Substitutions in a minibinder against a YokE-like PH domain-containing protein

An isoleucine stands out from a loop of the target, with a leucine beside it and positively charged side chains close by. The target is a YokE-like PH domain-containing protein from Erysipelothrix, possibly a single domain of it, and the binder is a helical miniprotein of 63 residues.

Target sequence: MKLKLDKQYLTELMQTYGTPGVESHAIYAVQQKAFTVTMSPKILILEPNVIVILSLHPFSLKVNSVETYRLDGNTQVIAKRGILFYKLKLKVNGKKVFKANVNKTVMGLNDIQKPGIQALLKY

Starting binder: DEYEREVEYLKEQIREDGKEQGIPEEAVERLVRAIRRRAEQGASIDSLYVIVEAFDEELKENN

Computed backbone of the complex, before any changes:
């Protein structure tokens, strides 16, 4: 079965890895892998009190790993405006635990991406 | 054709975002030209976004 990065797949990921009954948003982001210029695709599931980070295999788009960060008083979500990206940092107790570029637009996915960015910016 | 459409979309988004952020048109057009040249050399779309990121980091260092 060949996976595509489309609305159906993102919806399935949100249903599988999100918290049942909680309103959530998905955003696509990329992270530059160490020792290379290759971008690593990420899907972030944004919930009121949790961010779930799915690392996707770049070719198969299967989920390779899942990271979950609870958003409490010790957690900072920082999104700085850049050209074509919001530069996202997550800090826990002042220490950076995650960094990625969140695309401002994604061809074919802007119906999901743009509302997701608005949710990201409200943290 | 699909690639060319994506490259044109990228250039348009750079211009729109640069204008919205108040980046000098001359700097925006330098980036657009760099994108065009690398696309003409067959660079992947991922590589073009790396160029955008590098340009954005350069702007922040000069502020």
């Amino acid at each position: 079965m060949k996976l595509k990065l489309d609305k159906q797949y993102l919806t399935e990921l949100m249903q599988t890895y999100g918290t049942p009954g909680v309103e959530s948003h998905a955003i696509y982001a990329v992270q530059q892998k160490a020792f290379t210029v290759t971008m690593s695709p990420k899907i972030l599931i944004l919930e009121p009190n949790v961010i779930v980070i799915l690392s996707l295999h770049p070719f198969s788009l299967k989920v390779n790993s899942v990271e979950t960060y609870r958003l409490d008083g010790n957690t900072q979500v920082i999104a700085k405006r850049g050209i074509l990206f919001y530069k996202l940092k997550l800090k826990v107790n002042g220490k950076k635990v995650f960094k990625a570029n969140v695309n401002k637009t994604v061809m074919g996915l802007n119906d999901i991406q743009k509302p997701g960015i608005q949710a990201l910016l409200k943290y | 054709d699909e690639y060319e459409r994506e490259v044109e979309y990228l250039k348009e988004q750079i211009r729109e975002d640069g204008k919205e952020q108040g980046i000098p048109e001359e700097a925006v057009e330098r980036l657009v030209r760099a994108i065009r040249r690398r696309a003409e050399q067959g660079a992947s779309i991922d590589s073009l976004y790396v160029i955008v990121e590098a340009f954005d980091e350069e702007l922040k260092e000069n502020n």

All structures here are predicted, and every outcome comes from comparing computed ratings of the interface, with nothing measured.

At the start, the binder's first and third helices flank that nonpolar pair, target Ile83 and Leu84, while acidic binder residues pair with target Arg81, Lys87 and Lys104. Each candidate is made from, and compared with, the parent sequence, meaning the best design so far. Substitutions always refer to the binder.

Candidate 1. The substitution p.Val52Leu enlarges a third-helix residue that rests against target Ile83 and Leu84. Predicted binding is reduced, and Val52 stays. The model cannot place this variant reliably, so its contacts are unknown; the longer side chain may crowd the loop.

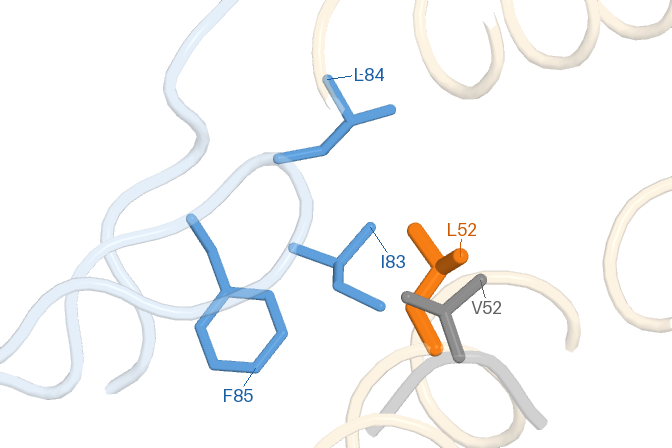
The p.Val52Leu site, with the old side chain in gray, the new one in orange, and target Ile83, Leu84 and Phe85 in blue. The close-ups each come from a single predicted structure, whose polar contacts are dashed; a bond that most other predictions lack is treated as absent in the text.

Candidate 2. In the third helix, p.Asp56Ile replaces an aspartate that touches target Gly82 and Ile83, hydrogen bonds to the Ile83 backbone and forms a salt bridge with Lys87. The variant is inferior by the score and is dropped. Its position is uncertain, but an isoleucine side chain can make neither polar interaction, which probably matters.

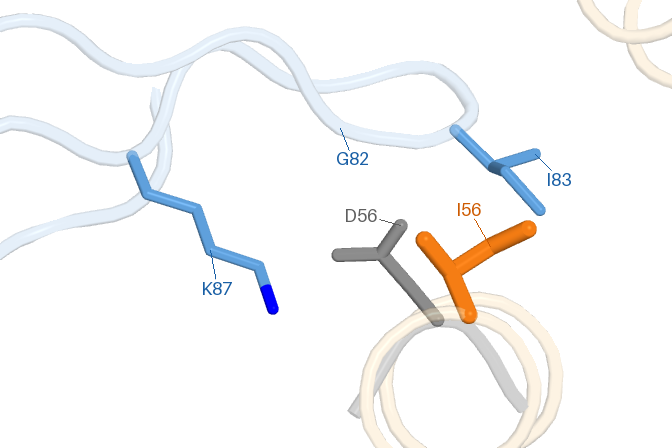
The p.Asp56Ile variant laid onto the parent's pose, with target Gly82, Ile83 and Lys87.

Candidate 3. The set p.Glu6Gln + p.Asp17Val + p.Ile23Tyr + p.Leu31Ile spans the first two helices and the loop between them. Binder Asp17 bonds to the backbone of target Leu84 and pairs with Lys104. Binder Ile23 contacts target Ile83, while Glu6 and Leu31 only graze target Met107 and Ile83, respectively. By the model, this candidate is less likely to bind, and it is set aside. No dependable arrangement emerges, and the loss of Asp17's polar bonds is just one possible cause.

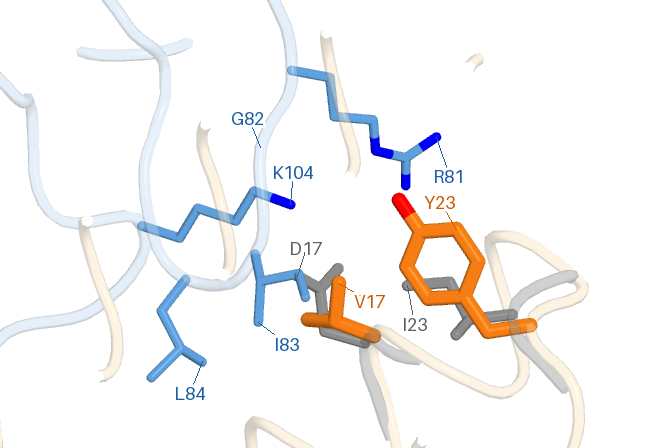
The substitutions p.Asp17Val + p.Ile23Tyr overlaid on the parent's pose, near target Arg81, Ile83, Leu84 and Lys104.

Candidate 4. At the end of the first helix, p.Gln21Met changes a residue that lies against target Arg81 and hydrogen bonds to the Gly82 backbone. Predicted binding is improved, and this becomes the parent sequence. Methionine gives up the bond but contacts both residues, and binder Ile14 and Asp17 now reach target Ile83. A flexible nonpolar chain seems to fit this edge of the loop well enough to offset polar links lost at binder Tyr9 and Asp56.

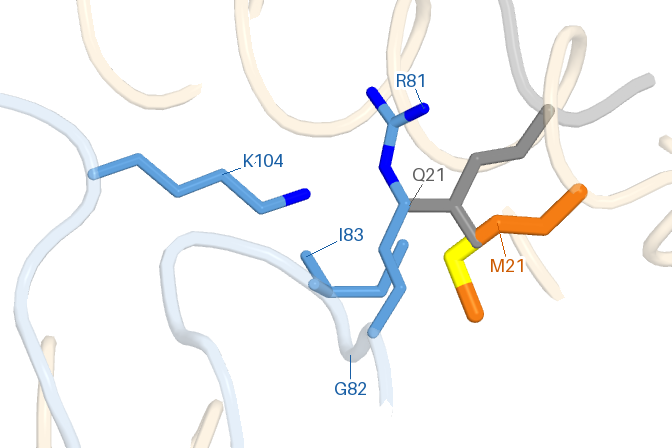
The p.Gln21Met site with target Arg81, Gly82, Ile83 and Lys104.

Candidate 5. With p.Ile14Leu, the branch point moves in a first-helix side chain touching target Ile83 and Leu84. The result is superior by the score and is carried forward. Leu14 keeps the Leu84 contact, and binder Tyr9 and Gln13 gain hydrogen bonds to target Thr105, although binder Tyr49 loses some packing. The benefit may come from a small resettling of the helix.

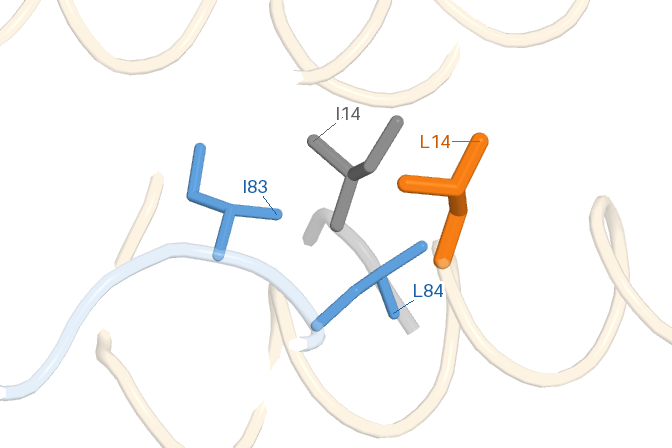
The p.Ile14Leu site beside target Ile83 and Leu84.

Candidate 6. Late in the third helix, p.Lys60Glu reverses a positive charge lying near target Lys87, which is also positive. The change is predicted to destabilize the complex, so Lys60 remains. Glu60 forms a salt bridge with target Lys89, but binder Glu6 and Tyr9 lose contact with target Met107, and Tyr9 loses its bond to Thr105. The local gain apparently costs more across the interface.

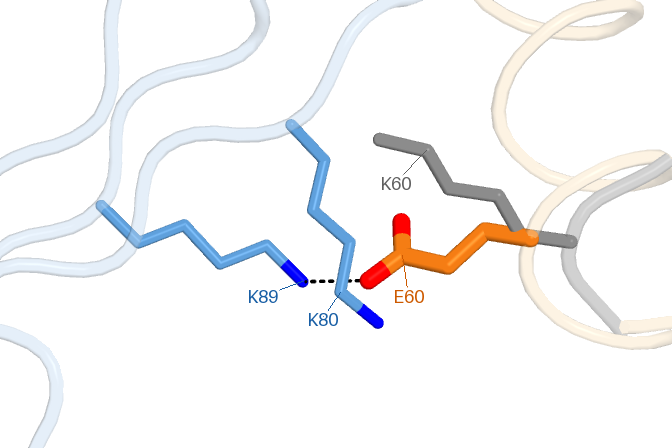
The p.Lys60Glu site with target Lys80 and Lys89, the old binder laid onto the new pose.

Candidate 7. The substitution p.Pro24Asn alters a loop residue that has no consistent contact with the target. Predicted binding is essentially unchanged, and the parent sequence keeps its proline. Asparagine makes no lasting contact either, which probably explains the indifference.

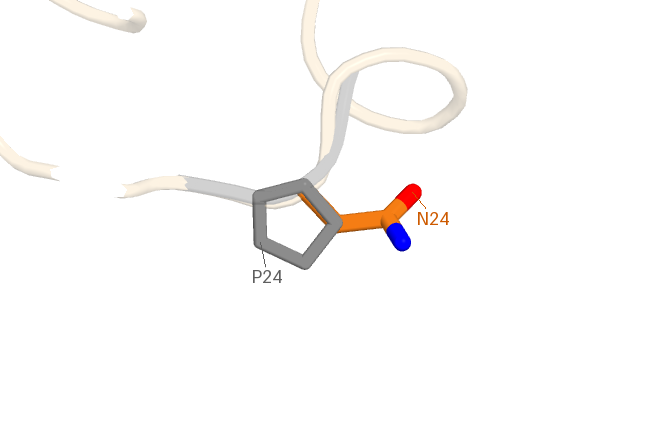
The p.Pro24Asn site, with no target residue near enough to draw.

Candidate 8. In the first helix, p.Tyr9His replaces a tyrosine that hydrogen bonds to target Thr105 and Asn110 and lies over Val106 and Met107. This candidate is less likely to bind, by the model, and is not kept. Histidine retains only the Met107 contact, suggesting that the smaller ring cannot span this patch.

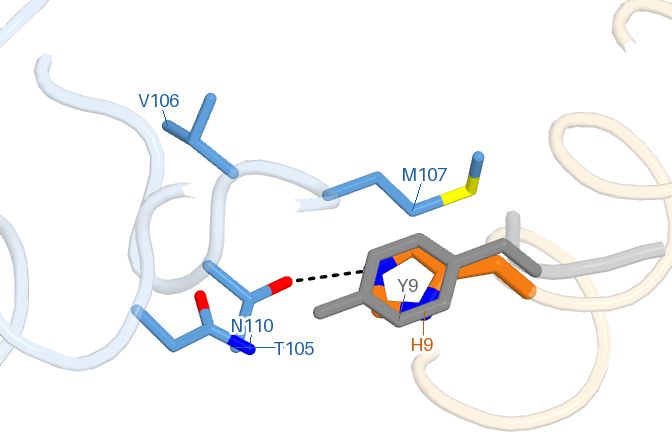
The p.Tyr9His site with target Thr105, Val106, Met107 and Asn110.

Candidate 9. Here p.Gln13Leu + p.Met21Leu + p.Asp46Phe + p.Glu53Val alters both contact helices. In the first, Gln13 bonds to target Thr105 and Met21 covers target Arg81 through Ile83. In the third, Asp46 bonds to the backbone of target Met39, and Glu53 touches target Phe85 and bonds to Asn101. Predicted binding is greatly reduced, and the parent sequence stands. With no trustworthy placement, lost hydrogen bonds and added bulk at position 46 are only possible explanations.

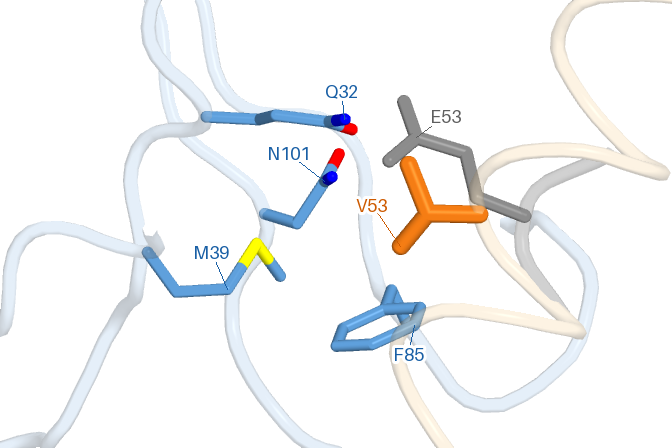
The p.Glu53Val site with target Gln32, Met39, Phe85 and Asn101.

Candidate 10. The combination p.Tyr9Ile + p.Asp17Val + p.Met21Tyr + p.Asp56Trp changes the partners of target Thr105 and Asn110, of Leu84 and Lys104, of Arg81, and of Ile83 and Lys87, in that order. It is far inferior by the score and is discarded. The model finds no convincing complex. Removing polar bonds while adding large rings beside the loop could be responsible.

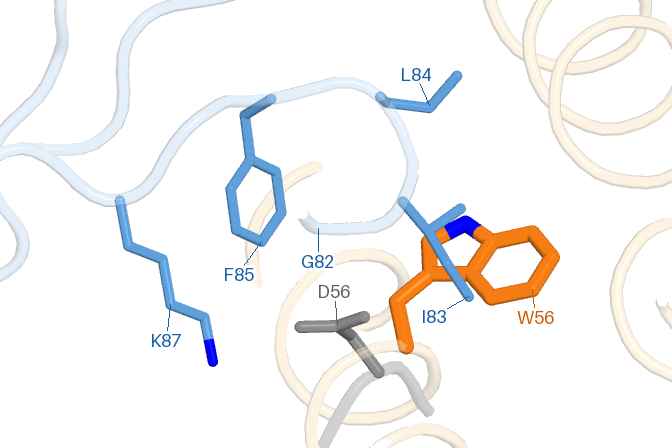
The p.Asp56Trp site overlaid on the parent's pose, with target Gly82, Ile83, Leu84, Phe85 and Lys87.

Candidate 11. In p.Glu6Gln + p.Gln13Leu + p.Met21Gln + p.Glu53Val, the outgoing residues contact target Met107, Thr105, Arg81 through Ile83, and Phe85 with Asn101, respectively. Predicted binding is reduced, so none is adopted. Gln6 loses steady contact, Leu13 and Val53 lack their predecessors' hydrogen bonds, and Gln21 regains its bond to target Gly82 but leaves Ile83. These losses plausibly outweigh some new packing elsewhere, though no single one can be blamed.

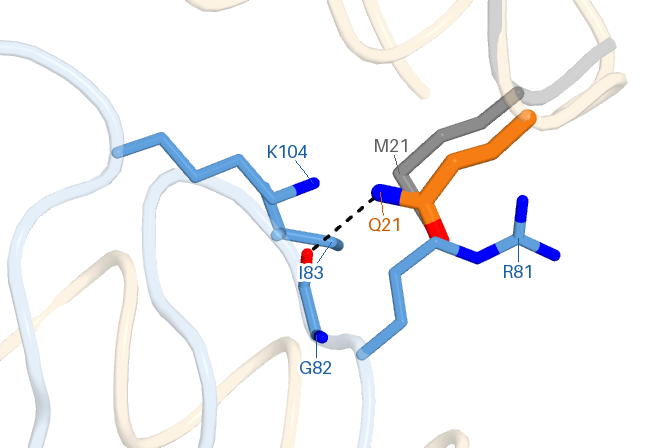
The p.Met21Gln site with target Arg81, Gly82, Ile83 and Lys104.

Candidate 12. The substitution p.Asp56Ile is now made in the current parent sequence, where Asp56 bonds to the target Ile83 backbone, pairs with Lys87 and touches Gly82 and Phe85. It is predicted to destabilize the complex and is left behind. This time the contacts can be read: Ile56 touches only Ile83, from which binder Val52 and Phe55 withdraw. The loop's backbone appears to need a polar partner despite its nonpolar side chains.

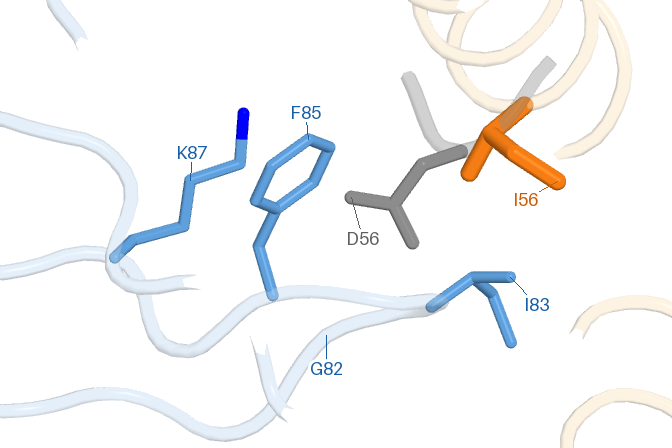
The p.Asp56Ile site with target Gly82, Ile83, Phe85 and Lys87.

Candidate 13. The set p.Asp17Ile + p.Glu20Gln + p.Asp46Ile + p.Val50Tyr makes the binder less acidic. Asp17 engages target Leu84 and Lys104, Glu20 brushes target Arg81, Asp46 bonds to target Met39, and Val50 rests on target Val37. By the model, the variant is much less likely to bind, and it goes no further. Its docking is unresolved; lost backbone bonds or bulkier side chains may contribute.

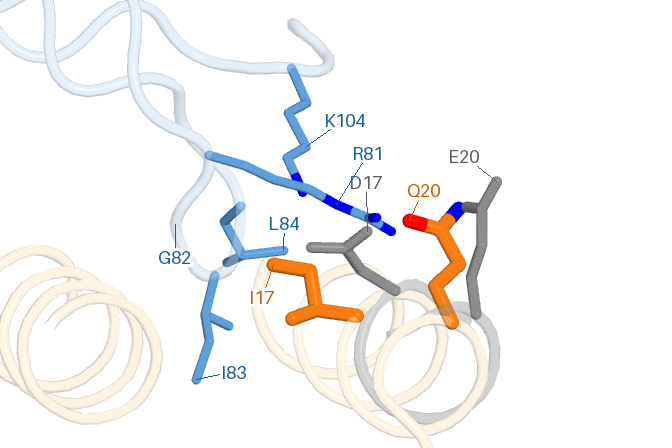
The substitutions p.Asp17Ile + p.Glu20Gln overlaid on the parent's pose, with target Arg81, Ile83, Leu84 and Lys104.

Candidate 14. In p.Leu10Met + p.Asp17Ser + p.Asp46Ala + p.Val50Lys, first-helix Leu10 only skims target Leu84. The aspartates bond to the backbones of target Leu84 and Met39, Asp17 also pairs with target Lys104, and Val50 contacts target Val37. Predicted binding is greatly improved, and all four enter the parent sequence. Met10 settles against Leu84, while Ser17 hydrogen bonds to Lys104 and the target Ile83 backbone. Ala46 fits against Val37 and Met39, its backbone bonding to target Gln32, whereas Lys50 makes only glancing contacts. Binder Leu14 and Leu31 gain contact with Ile83, and Ile45 with Met39, though Asp56 loses its salt bridge. Smaller residues at 17 and 46 may allow a closer fit, but the credit belongs to the set.

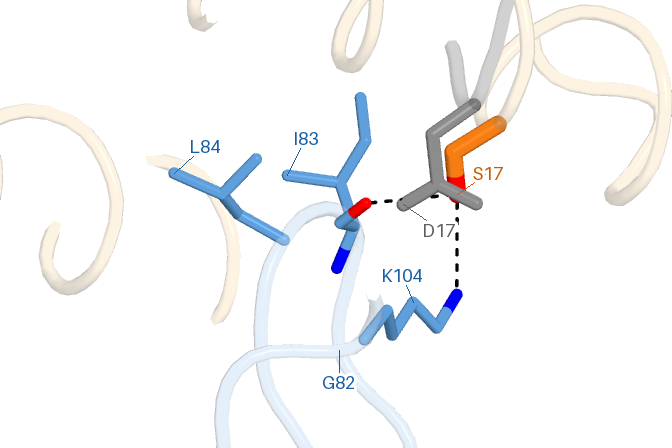
The p.Asp17Ser site with target Gly82, Ile83, Leu84 and Lys104.

Candidate 15. With p.Phe55Tyr, a hydroxyl is added to a third-helix ring that leans on target Ile83. The variant is inferior by the score, and Phe55 is retained. Tyr55 has no stable target contact, and binder Ala46 loses its bond to target Gln32. The hydroxyl may be hard to accommodate in these nonpolar surroundings.

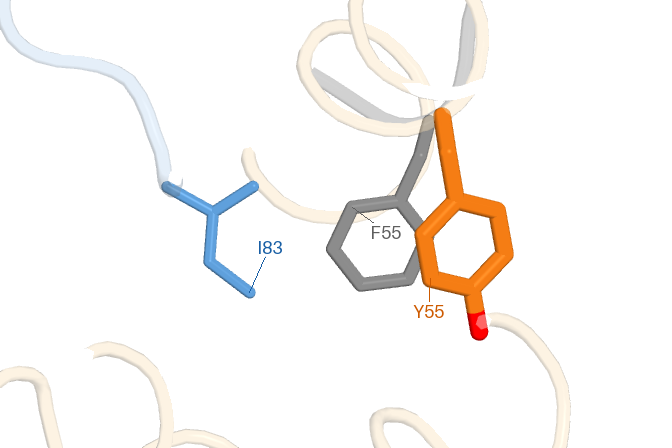
The p.Phe55Tyr site beside target Ile83.

Candidate 16. The substitutions are p.Glu6Lys + p.Met10Arg + p.Ser44Val + p.Tyr49Gln. Glu6 touches target Met107, Met10 touches target Leu84, and loop residue Ser44 just reaches target Val37. Third-helix Tyr49 sits among target Val30, Met39, Leu84 and Phe85 and bonds to Asn103. Together the changes are predicted to destabilize the complex severely, and they are rejected. No reliable structure shows why, but losing the ring and putting a charge beside Leu84 are both plausible causes.

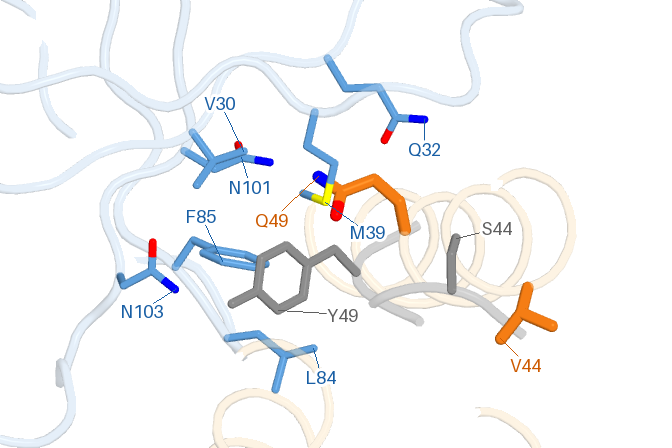
The substitutions p.Tyr49Gln + p.Ser44Val, with target residues including Val30, Met39, Leu84, Phe85 and Asn103.

Candidate 17. The substitution p.Leu14Phe puts an aromatic ring where leucine contacts target Ile83 and Leu84. Predicted binding is sharply reduced, so Leu14 stays. Phe14 touches the same pair, but binder Met21 loses Ile83 and Ala46 loses its bond to target Gln32. The ring may wedge the partners apart, although the contacts hardly explain so large an effect.

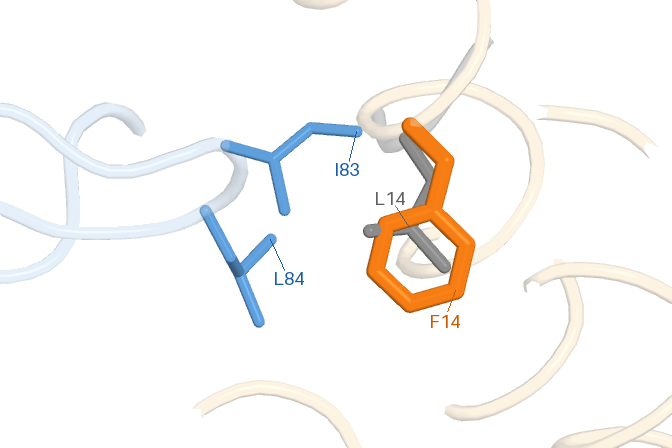
The p.Leu14Phe site with target Ile83 and Leu84.

Candidate 18. In p.Tyr9Phe + p.Ser17Ala + p.Ala46Leu + p.Asp56Ala, each outgoing residue makes hydrogen bonds: Tyr9 to target Thr105 and Asn110, Ser17 to target Ile83 and Lys104, Ala46 through its backbone to target Gln32, and Asp56 to Ile83. The model rates this candidate far less likely to bind, and the parent sequence is unaltered. Its placement is doubtful. Stripping out polar groups, enlarging position 46, or both could account for that.

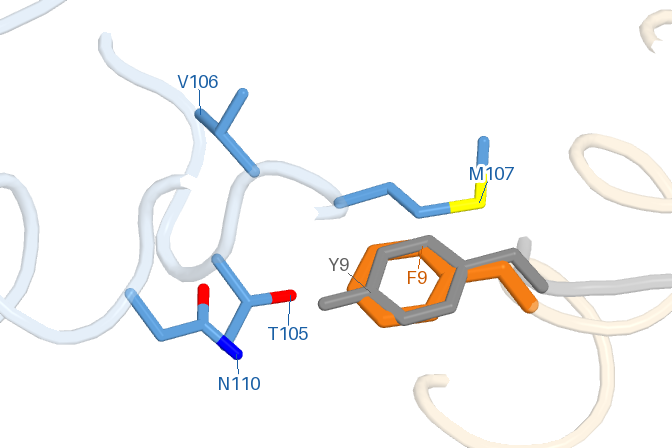
The p.Tyr9Phe site with target Thr105, Val106, Met107 and Asn110.

Candidate 19. With p.Leu14Arg, a long charged side chain replaces the leucine facing target Ile83 and Leu84. By the score it is far inferior, and it is not taken up. The model cannot dock it with confidence, probably because arginine is too large here and its charge is costly to bury.

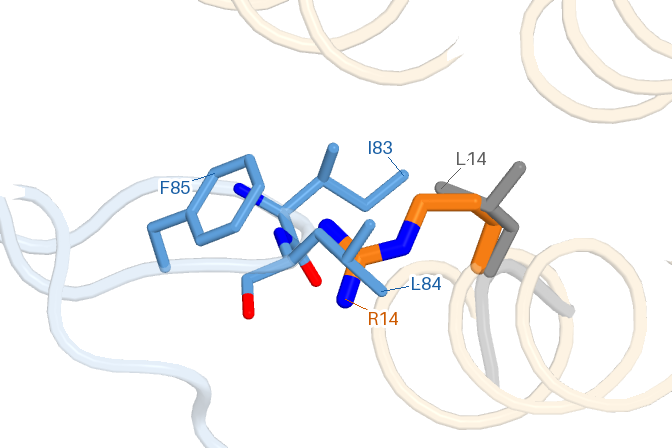
The p.Leu14Arg variant laid onto the parent's pose, with target Ile83, Leu84 and Phe85.

The best design overall is candidate 14, which carries p.Leu10Met + p.Ile14Leu + p.Asp17Ser + p.Gln21Met + p.Asp46Ala + p.Val50Lys. Its interface is modelled with confidence, and its predicted binding is greatly improved over the start.

Final binder: DEYEREVEYMKEQLRESGKEMGIPEEAVERLVRAIRRRAEQGASIASLYKIVEAFDEELKENN

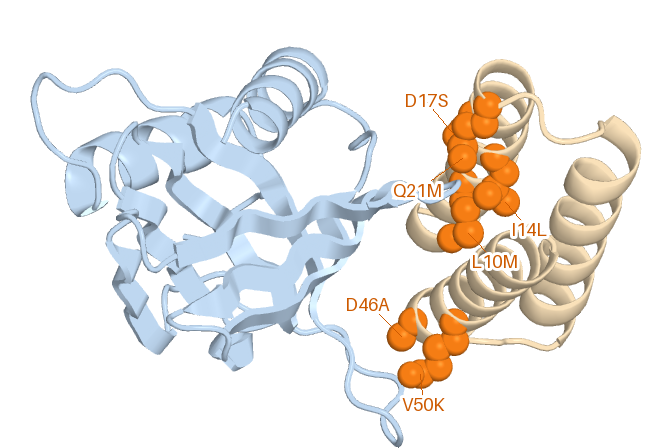
The whole final complex, with the target in pale blue, the binder in pale orange and side chains that differ from the start as orange spheres.

The predictions favor a binder that surrounds target Ile83 and Leu84 with closely fitted nonpolar side chains. Single substitutions support leucine at binder position 14, methionine at 21, valine at 52 and phenylalanine at 55. Around this core, they favor Asp56 for the target loop's backbone and Tyr9 for the stretch from target Thr105 to Asn110. Binder Met10, a small polar Ser17, a compact Ala46 and an aromatic Tyr49 also carry the modelled interface, though they are tested only in groups. The predictions argue against extra bulk or polarity at 14 and 55, a longer side chain at 52, and wholesale replacement of hydrogen-bonding residues with hydrophobic ones. Even a new salt bridge is disfavored when it comes at the expense of contacts elsewhere.